# Mutating a minibinder against an HNH endonuclease

The target is an HNH endonuclease from Enterobacterales: MSKMFYPILARRKEYETKKSGGYYKYSYYRAVIEEDCKQRCVYCDLLLREHAFEGMHLDHFRPQSLFNELTNDPCNLVLSCPKCNALKTNHWPCARVTIDSPSHDNNIGFIDPFAEKMRDYLTVDKDGVIRSAKKPADYIIELLKLNRASRILLRKRRLQISTALNMKELLDKQIDALFNDLAKDDCNKAQILKKYQKLKRVNTILTEIICQI

The starting binder: DDDDDEIDKLILEIFKKLVLLLIEIIADNEKKFEKIFETFISLFGIADILGDEVIDKKEKDKLNKAIDDGDEKKASKIINKIYKRFKKKKKK

In silico complex, binder last:
């Protein structure tokens, strides 16, 4: 359940540089940043495949207006949905403005998803609602409106799909058990076939339902 | 005879969870009305495998007709009746 939301992220060891030295313009790194962020908004956890029309933005985690020297540094890039990007804008409530300034202190600010584990701060409950486990999560939830109705619905949908996939896993295990029974010397082949036919019919219907979700 | 009980119990549990899951999805209004109700009809195939008439023939016929006619109000009323019945059984 918690594995579906806010996976642990790690940056690749290095990002490509120009032959003359230095980084390309930040837009060059879109594909590798999408991969490093595991195809999701790092703030609300929206998946690329869940956002069918608008795509995602490259967000400067440390805003350009305050950290101009980091504009093209891919270590300062994260993937963000359009809404989180627009709501975050250049908000940076920490008082210190250096390259290494903390991203949060005094219970406000942002969590760098590559330096820390988002899961330590944010959890998703059974209804798809993001809950604060540790500050500054309250600040982030409110500023970025992480519990807007559309996002709660999408997270609930992911939980529903996981429930259906767990049922399919149980069904597949029973089918595997029948195959193992077939290898036994004293097996009742007619009975095993009868059981298999029941499970196969259910599996067909379950697969169809999963596709409709 | 009684060797089918464990398989039938699993199938019944899957059916119950799928009914509740689909009702929850319908309440969330994520999918086209017609597709969601067609998926609900697919669940009757699981009930048929169990030999358990969770929905009587008259309800099945009414739901099918409502879907064919595009009568969303009538289809929704039938689904809500089924949901209330399953919710009541789950408490037992």
């Amino acid at each position: 359940m918690s594995k579906m939301f806010y996976p642990i992220l790690a940056r690749r060891k290095e990002y490509e540089t120009k032959k003359s030295g230095g980084y390309y313009k930040y837009s060059y790194y879109r594909a590798v940043i999408e991969e490093d962020c595991k195809q999701r908004c790092v703030y609300c956890d929206l998946l690329l495949r869940e956002h069918a029309f608008e795509g995602m933005h490259l967000d400067h985690f440390r805003p350009q207006s305050l950290f101009n020297e980091l504009t093209n540094d891919p270590c300062n890039l994260v993937l963000s949905c359009p809404k989180c990007n627009a709501l975050k804008t250049n908000h940076w409530p920490c008082a210190r403005v250096t390259i290494d300034s903390p991203s949060h202190d005094n219970n406000i600010g942002f969590i760098d998803p590559f330096a820390e584990k988002m899961r330590d701060y944010l959890t998703v409950d059974k209804d798809g609602v993001i809950r604060s486990a540790k500050k500054p999560a309250d600040y982030i939830i409110e500023l970025l409106k992480l519990n807007r109705a559309s996002r709660i619905l999408l997270r609930k949908r992911r939980l529903q799909i996981s429930t259906a996939l767990n049922m399919k896993e149980l069904l597949d295990k029973q089918i595997d058990a029948l195959f193992n029974d077939l290898a036994k010397d004293d097996c009742n082949k007619a009975q095993i076939l009868k059981k298999y036919q029941k499970l196969k019919r259910v599996n067909t219907i379950l697969t169809e339902i999963i596709c409709q979700i | 005879d009684d060797d089918d009980d464990e398989i039938d119990k699993l199938i019944l549990e899957i059916f119950k969870k799928l009914v509740l899951l689909l009702i929850e999805i319908i309440a969330d209004n994520e999918k086209k009305f017609e597709k969601i109700f067609e998926t609900f009809i697919s669940l009757f195939g699981i009930a048929d495998i169990l030999g358990d008439e969770v929905i009587d023939k008259k309800e099945k016929d009414k739901l099918n007709k409502a879907i064919d006619d595009g009568d969303e109000k009538k289809a929704s009323k039938i689904i809500n009746k089924i949901y209330k019945r399953f919710k009541k059984k789950k408490k037992k």

Every structure and outcome here comes from a model's prediction, and none from an experiment.

## 1. I14→L/L21→Y

Both changes fall on the binder's first helix, where I14 rests on target M167 and L21 on target Q160. The mutant shows reduced predicted binding, so the starting design remains the current lead. The model cannot place it reliably, which leaves no new contacts to interpret.

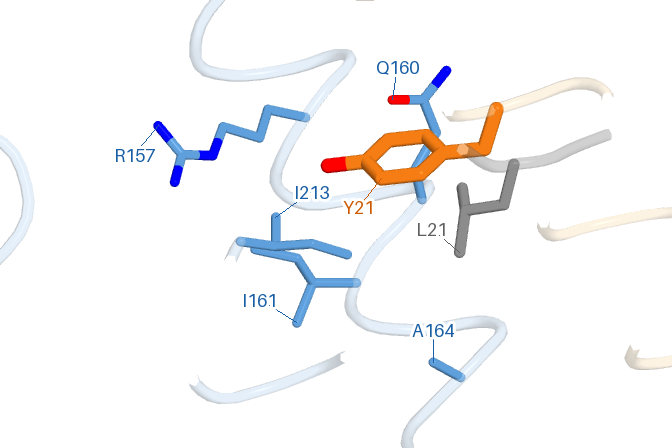
L21→Y near target R157, Q160 and I213, with the old side chain gray, the new one orange and target residues blue. The close-ups each come from a single predicted structure, whose polar contacts are dashed; some don't hold up in repeat predictions, and the text doesn't count them.

## 2. I14→F/L21→Y

The same positions, facing target M167 and Q160, now both become aromatic. This form is predicted to perform far worse than the current lead, and its placement is uncertain. It differs from the first mutant only at binder position 14, suggesting that, alongside Y21, a ring fits there less well than leucine.

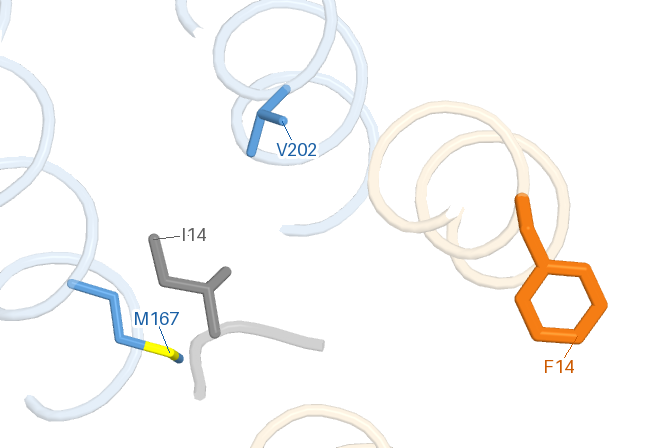
I14→F overlaid on the earlier pose, beside target M167 and V202.

## 3. I14→F/I46→T

Binder I14 touches target M167, while I46, on the binder's second helix, lies against target I205. In a word, the prediction is worse. No dependable complex emerges; crowding by phenylalanine or a less hydrophobic contact from threonine could each be responsible.

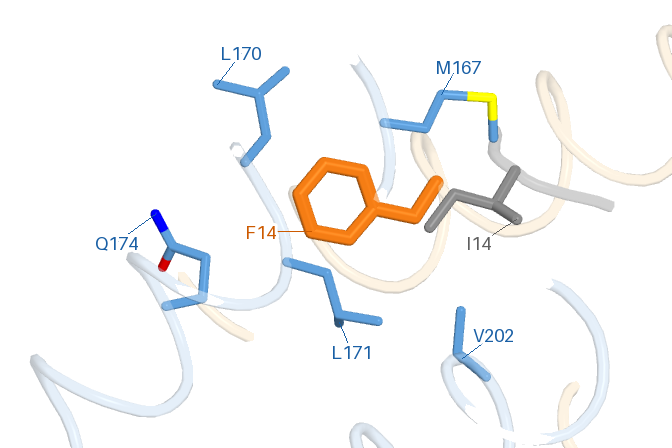
I14→F among target M167, L170, L171 and V202.

## 4. D3→N/I7→V/I14→T/E30→V

On the first helix, D3 grazes target K195, I7 sits against target K195 and L199, and I14 meets target M167. The binder's loop residue E30 touches target L153 and pairs with R157. The modelled association is much weaker than in the current lead. With four changes and no trustworthy pose, I cannot separate lost charge from lost packing.

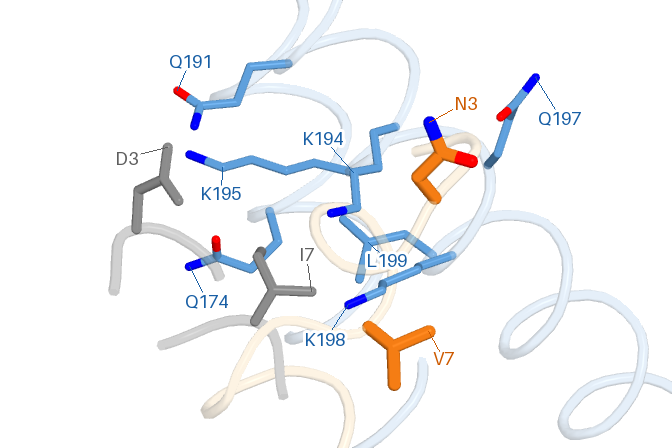
I7→V and D3→N overlaid on the earlier pose, near target Q191, K195 and L199.

## 5. D4→E/I7→M/L21→S/I49→V

Binder D4 brushes target K195, I7 contacts target K195 and L199, and L21 meets target Q160. On the second helix, I49 leans on target K198 and R201. With these changes, the binder is expected to hold far less tightly. It finds no settled position, perhaps because serine and valine cover less of the target.

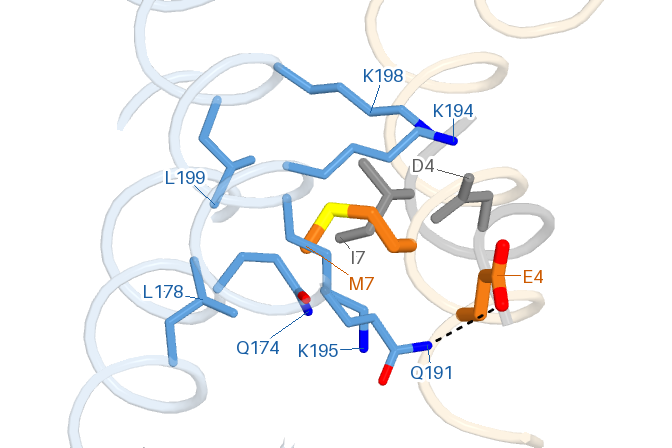
I7→M and D4→E near target Q174, K195 and L199.

## 6. L21→K/K31→E

Binder L21 lies against target Q160. The binder's loop residue K31 touches target I213, hydrogen-bonds to the Q212 backbone and sits near the like charge of R157. Set against the current lead, the mutant is a much weaker binder in the prediction. Its geometry is unresolved, but placing a charge at a packing position like 21 may be costly.

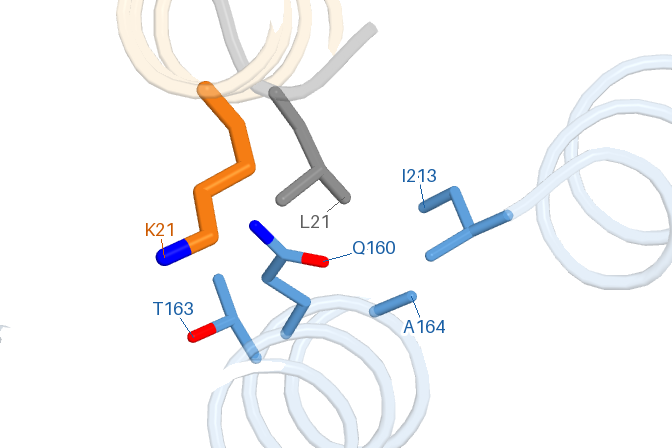
L21→K beside target Q160, T163, A164 and I213.

## 7. T39→M/G45→E

On the second helix, T39 contacts target I209 and G45 scarcely reaches target I205. This mutant shows improved predicted binding and becomes the current lead.

M39 now lies on target Q212, and E45 covers target I205 despite the nearby negative charge of target E208. Binder D28 gains a salt bridge to target R157, while L43 eases off target I209. The longer side chains probably span the gap better, and both suit a helix, though neither is tested alone.

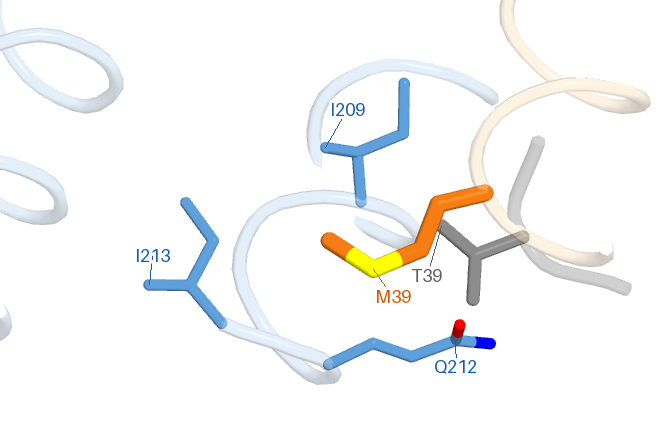
T39→M beside target I209, Q212 and I213.

## 8. K35→R/L43→I

These second-helix residues make only glancing contacts, K35 with target Q212 and L43 with target I209. The new form is predicted to perform far worse than the current lead.

Locally it looks attractive: R35 pairs with target E208 and rests on Q212, and I43 meets target I205. But the whole binder shifts. Although other contacts form, L18 leaves target L206 and E24 loses its salt bridge to target K156. I suspect the shift costs more than it returns.

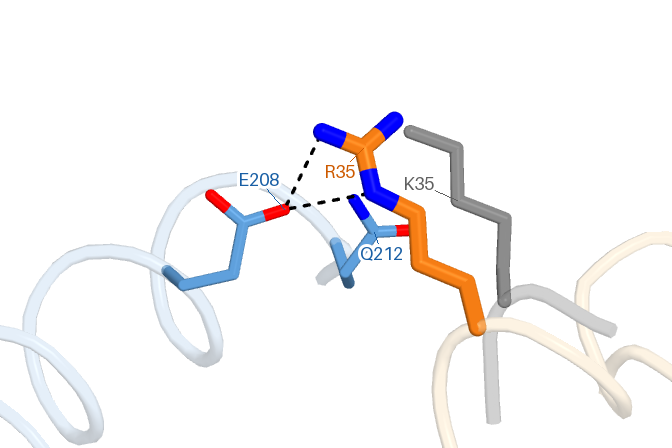
K35→R near target E208 and Q212, with the old binder overlaid on the new pose.

## 9. I7→A/D28→A

Binder I7 nestles among target Q174, K195 and L199. At the helix's other end, D28 touches target L153 and forms salt bridges with K156 and R157. In short, the prediction is much worse. No reliable pose remains, plausibly because the alanines remove an anchor from each end.

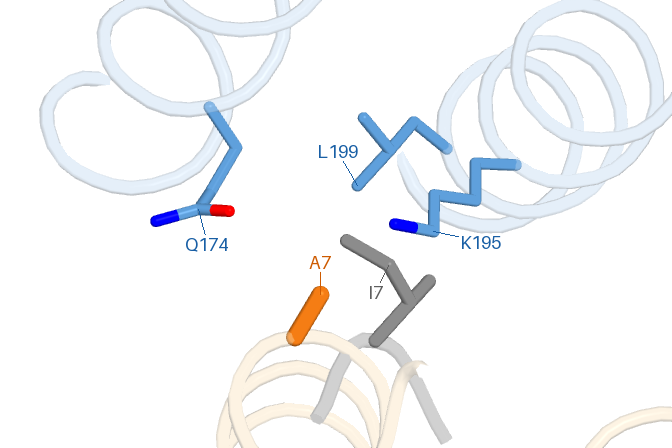
I7→A beside target Q174, K195 and L199.

## 10. D8→S/L21→R

On the first helix, D8 pairs with target K198 and L21 rests on target Q160. The computed association is far weaker than in the current lead. The placement is uncertain, but removing an acid and adding a base would be expected to suit this lysine- and arginine-bearing surface poorly.

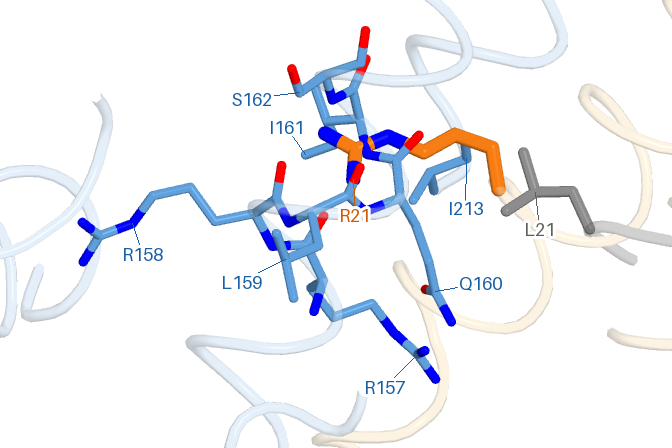
L21→R overlaid on the earlier pose, near target R157, Q160 and I213.

## 11. D4→Q/K17→P

Binder D4 skims target Q191 and K195, and K17 lies across target M167. With these changes, the binder is predicted to hold much less tightly. There is no convincing complex to inspect. Proline, which interrupts backbone hydrogen bonding in mid-helix, is my suspect, although its effect is not isolated.

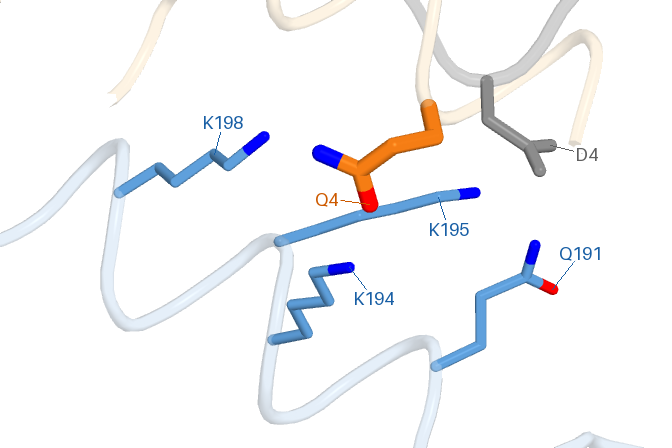
D4→Q near target Q191, K194, K195 and K198.

## 12. I14→T/L21→I/K35→R/S42→G

On the first helix, I14 contacts target M167 and L171, and L21 target Q160. On the second, K35 grazes target Q212 and S42 touches target I209. Set against the current lead, this mutant is a stronger predicted binder, and all four changes carry forward.

T14 keeps target M167 and reaches L206, while I21 adds target T163 and I213 to its Q160 contact. R35 hydrogen-bonds to target Q212, and G42 makes little contact. Broader packing at 21 may help, but the credit cannot be assigned. Both T14 and R35 appeared in losing mutants, so the accompanying changes evidently matter.

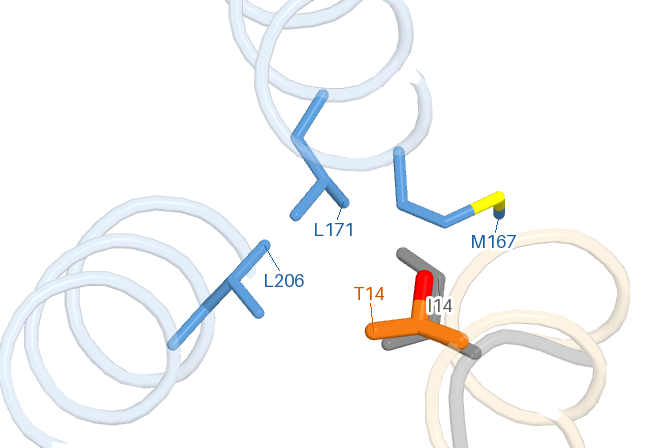
I14→T among target M167, L171 and L206.

## 13. I25→N/E38→K

First-helix I25 sits against target R157 and I213, and second-helix E38 touches and hydrogen-bonds to target Q212. The mutant shows essentially unchanged predicted binding, so the current lead stays.

N25 hydrogen-bonds to target Q160, and K38 rests on target Q212. Binder R35 and M39 gain contacts at the target's C-terminus, but the salt bridges from D28 to target K156 and from E30 to target R157 disappear. Gains and losses seem to cancel.

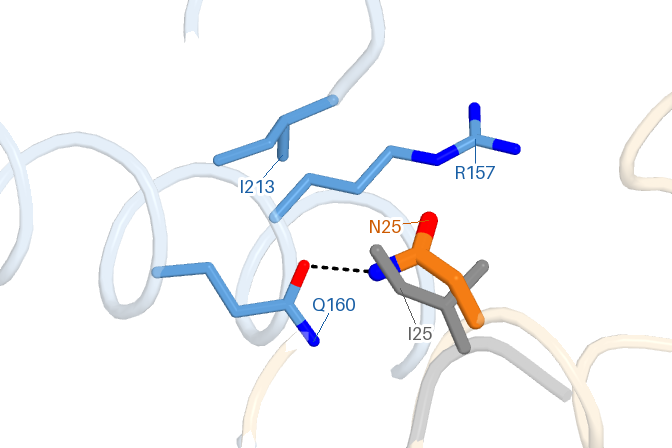
I25→N beside target R157, Q160 and I213.

## 14. I11→M/I46→V

One isoleucine changes on each helix: I11, against target K198 and V202, and I46, against target I205. This form is computed to perform far worse than the current lead. The model cannot dock it with confidence. Both replacements are hydrophobic, so shape probably matters at one or both sites.

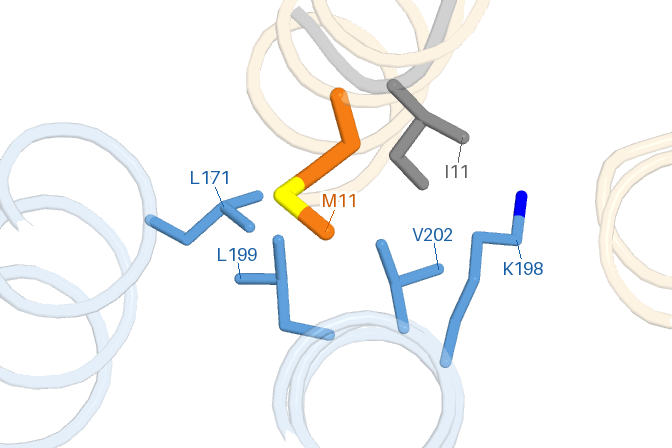
I11→M overlaid on the earlier pose, among target L171, K198, L199 and V202.

## 15. D8→E/I21→V/D28→G/M39→Q

Binder D8 pairs with target K198, and D28 with target K156 and R157. I21 contacts target Q160, T163 and I213, while M39 covers target I209 and Q212. Put briefly, the prediction is far worse. No clear pose survives. Glycine cannot keep the salt bridges of D28, but any of the four changes could contribute.

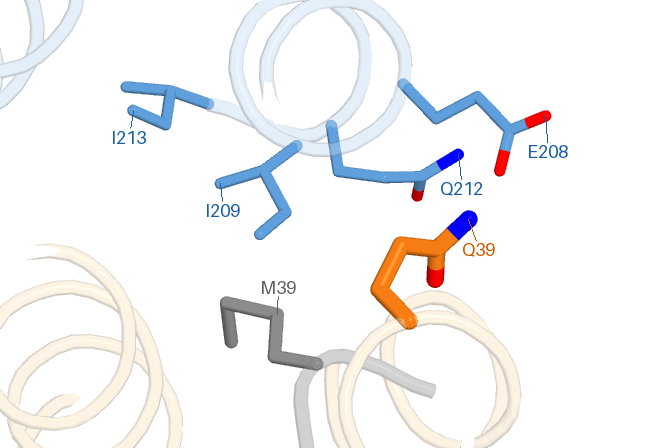
M39→Q near target E208, I209, Q212 and I213.

## 16. K31→L/E38→K

Binder K31 touches target I213 and hydrogen-bonds to the backbone of Q212 and I213, close to the target's positive R157. Binder E38 hydrogen-bonds to target Q212. The predicted association is stronger than in the current lead, and both changes are kept.

L31 only brushes the target, and K38 lies on target Q212. Binder R35 trades a hydrogen bond to target Q212 for one to the I213 backbone, I11 regains target L199, and E30 loses its bridge to target R157. Relief of repulsion at 31 is a plausible explanation, though glutamate there did not rescue L21→K, and neither change is tested alone.

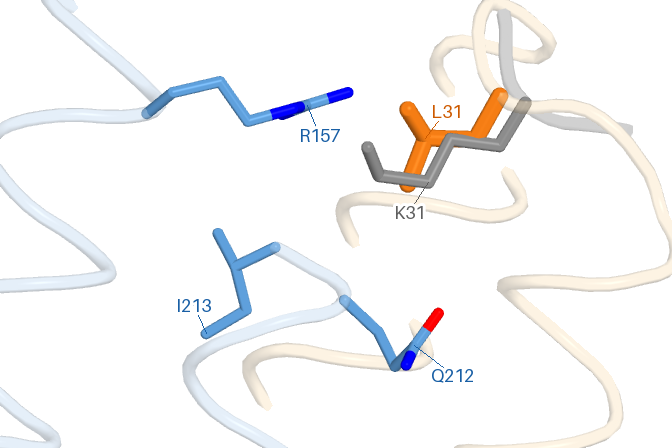
K31→L near target R157, Q212 and I213.

## The resulting design

Mutant 16 is the best overall, predicted to bind far better than the start. It carries I14→T/L21→I/K31→L/K35→R/E38→K/T39→M/S42→G/G45→E.

Its sequence: DDDDDEIDKLILETFKKLVLILIEIIADNELKFERIFKMFIGLFEIADILGDEVIDKKEKDKLNKAIDDGDEKKASKIINKIYKRFKKKKKK

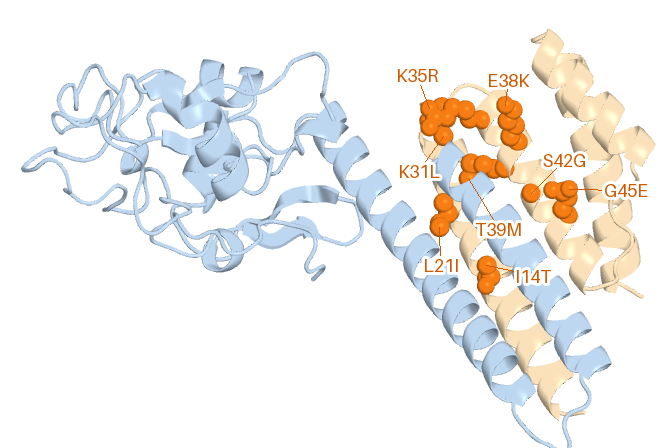
The final complex, with the target pale blue, the binder pale orange and side chains that differ from the start as orange spheres.

## What this target wants

The predictions favor an aliphatic stripe along the binder's first helix: I7, L10, I11 and L18 against target L170, L171, L199, V202 and L206, then I21 and I25 against target I213. Binder position 14 accommodates isoleucine or, in suitable company, threonine. Acids flank the stripe, with D3, D4 and D8 facing target K195 and K198, and D28 facing target K156 and R157.

On the second helix, the favored side chains have reach: R35 hydrogen-bonds to the target's terminal backbone, M39 covers target I209 and Q212, and E45 joins I46 on target I205. Binder I49 extends the packing to target K198, R201 and V202.

The predictions disfavor mutants with aromatics at binder positions 14 or 21, a small or positive residue at 21, proline within the first helix, or replacements for I7, D8, I11, D28 or I46. Since every mutant combines changes, these preferences remain inferences about individual positions.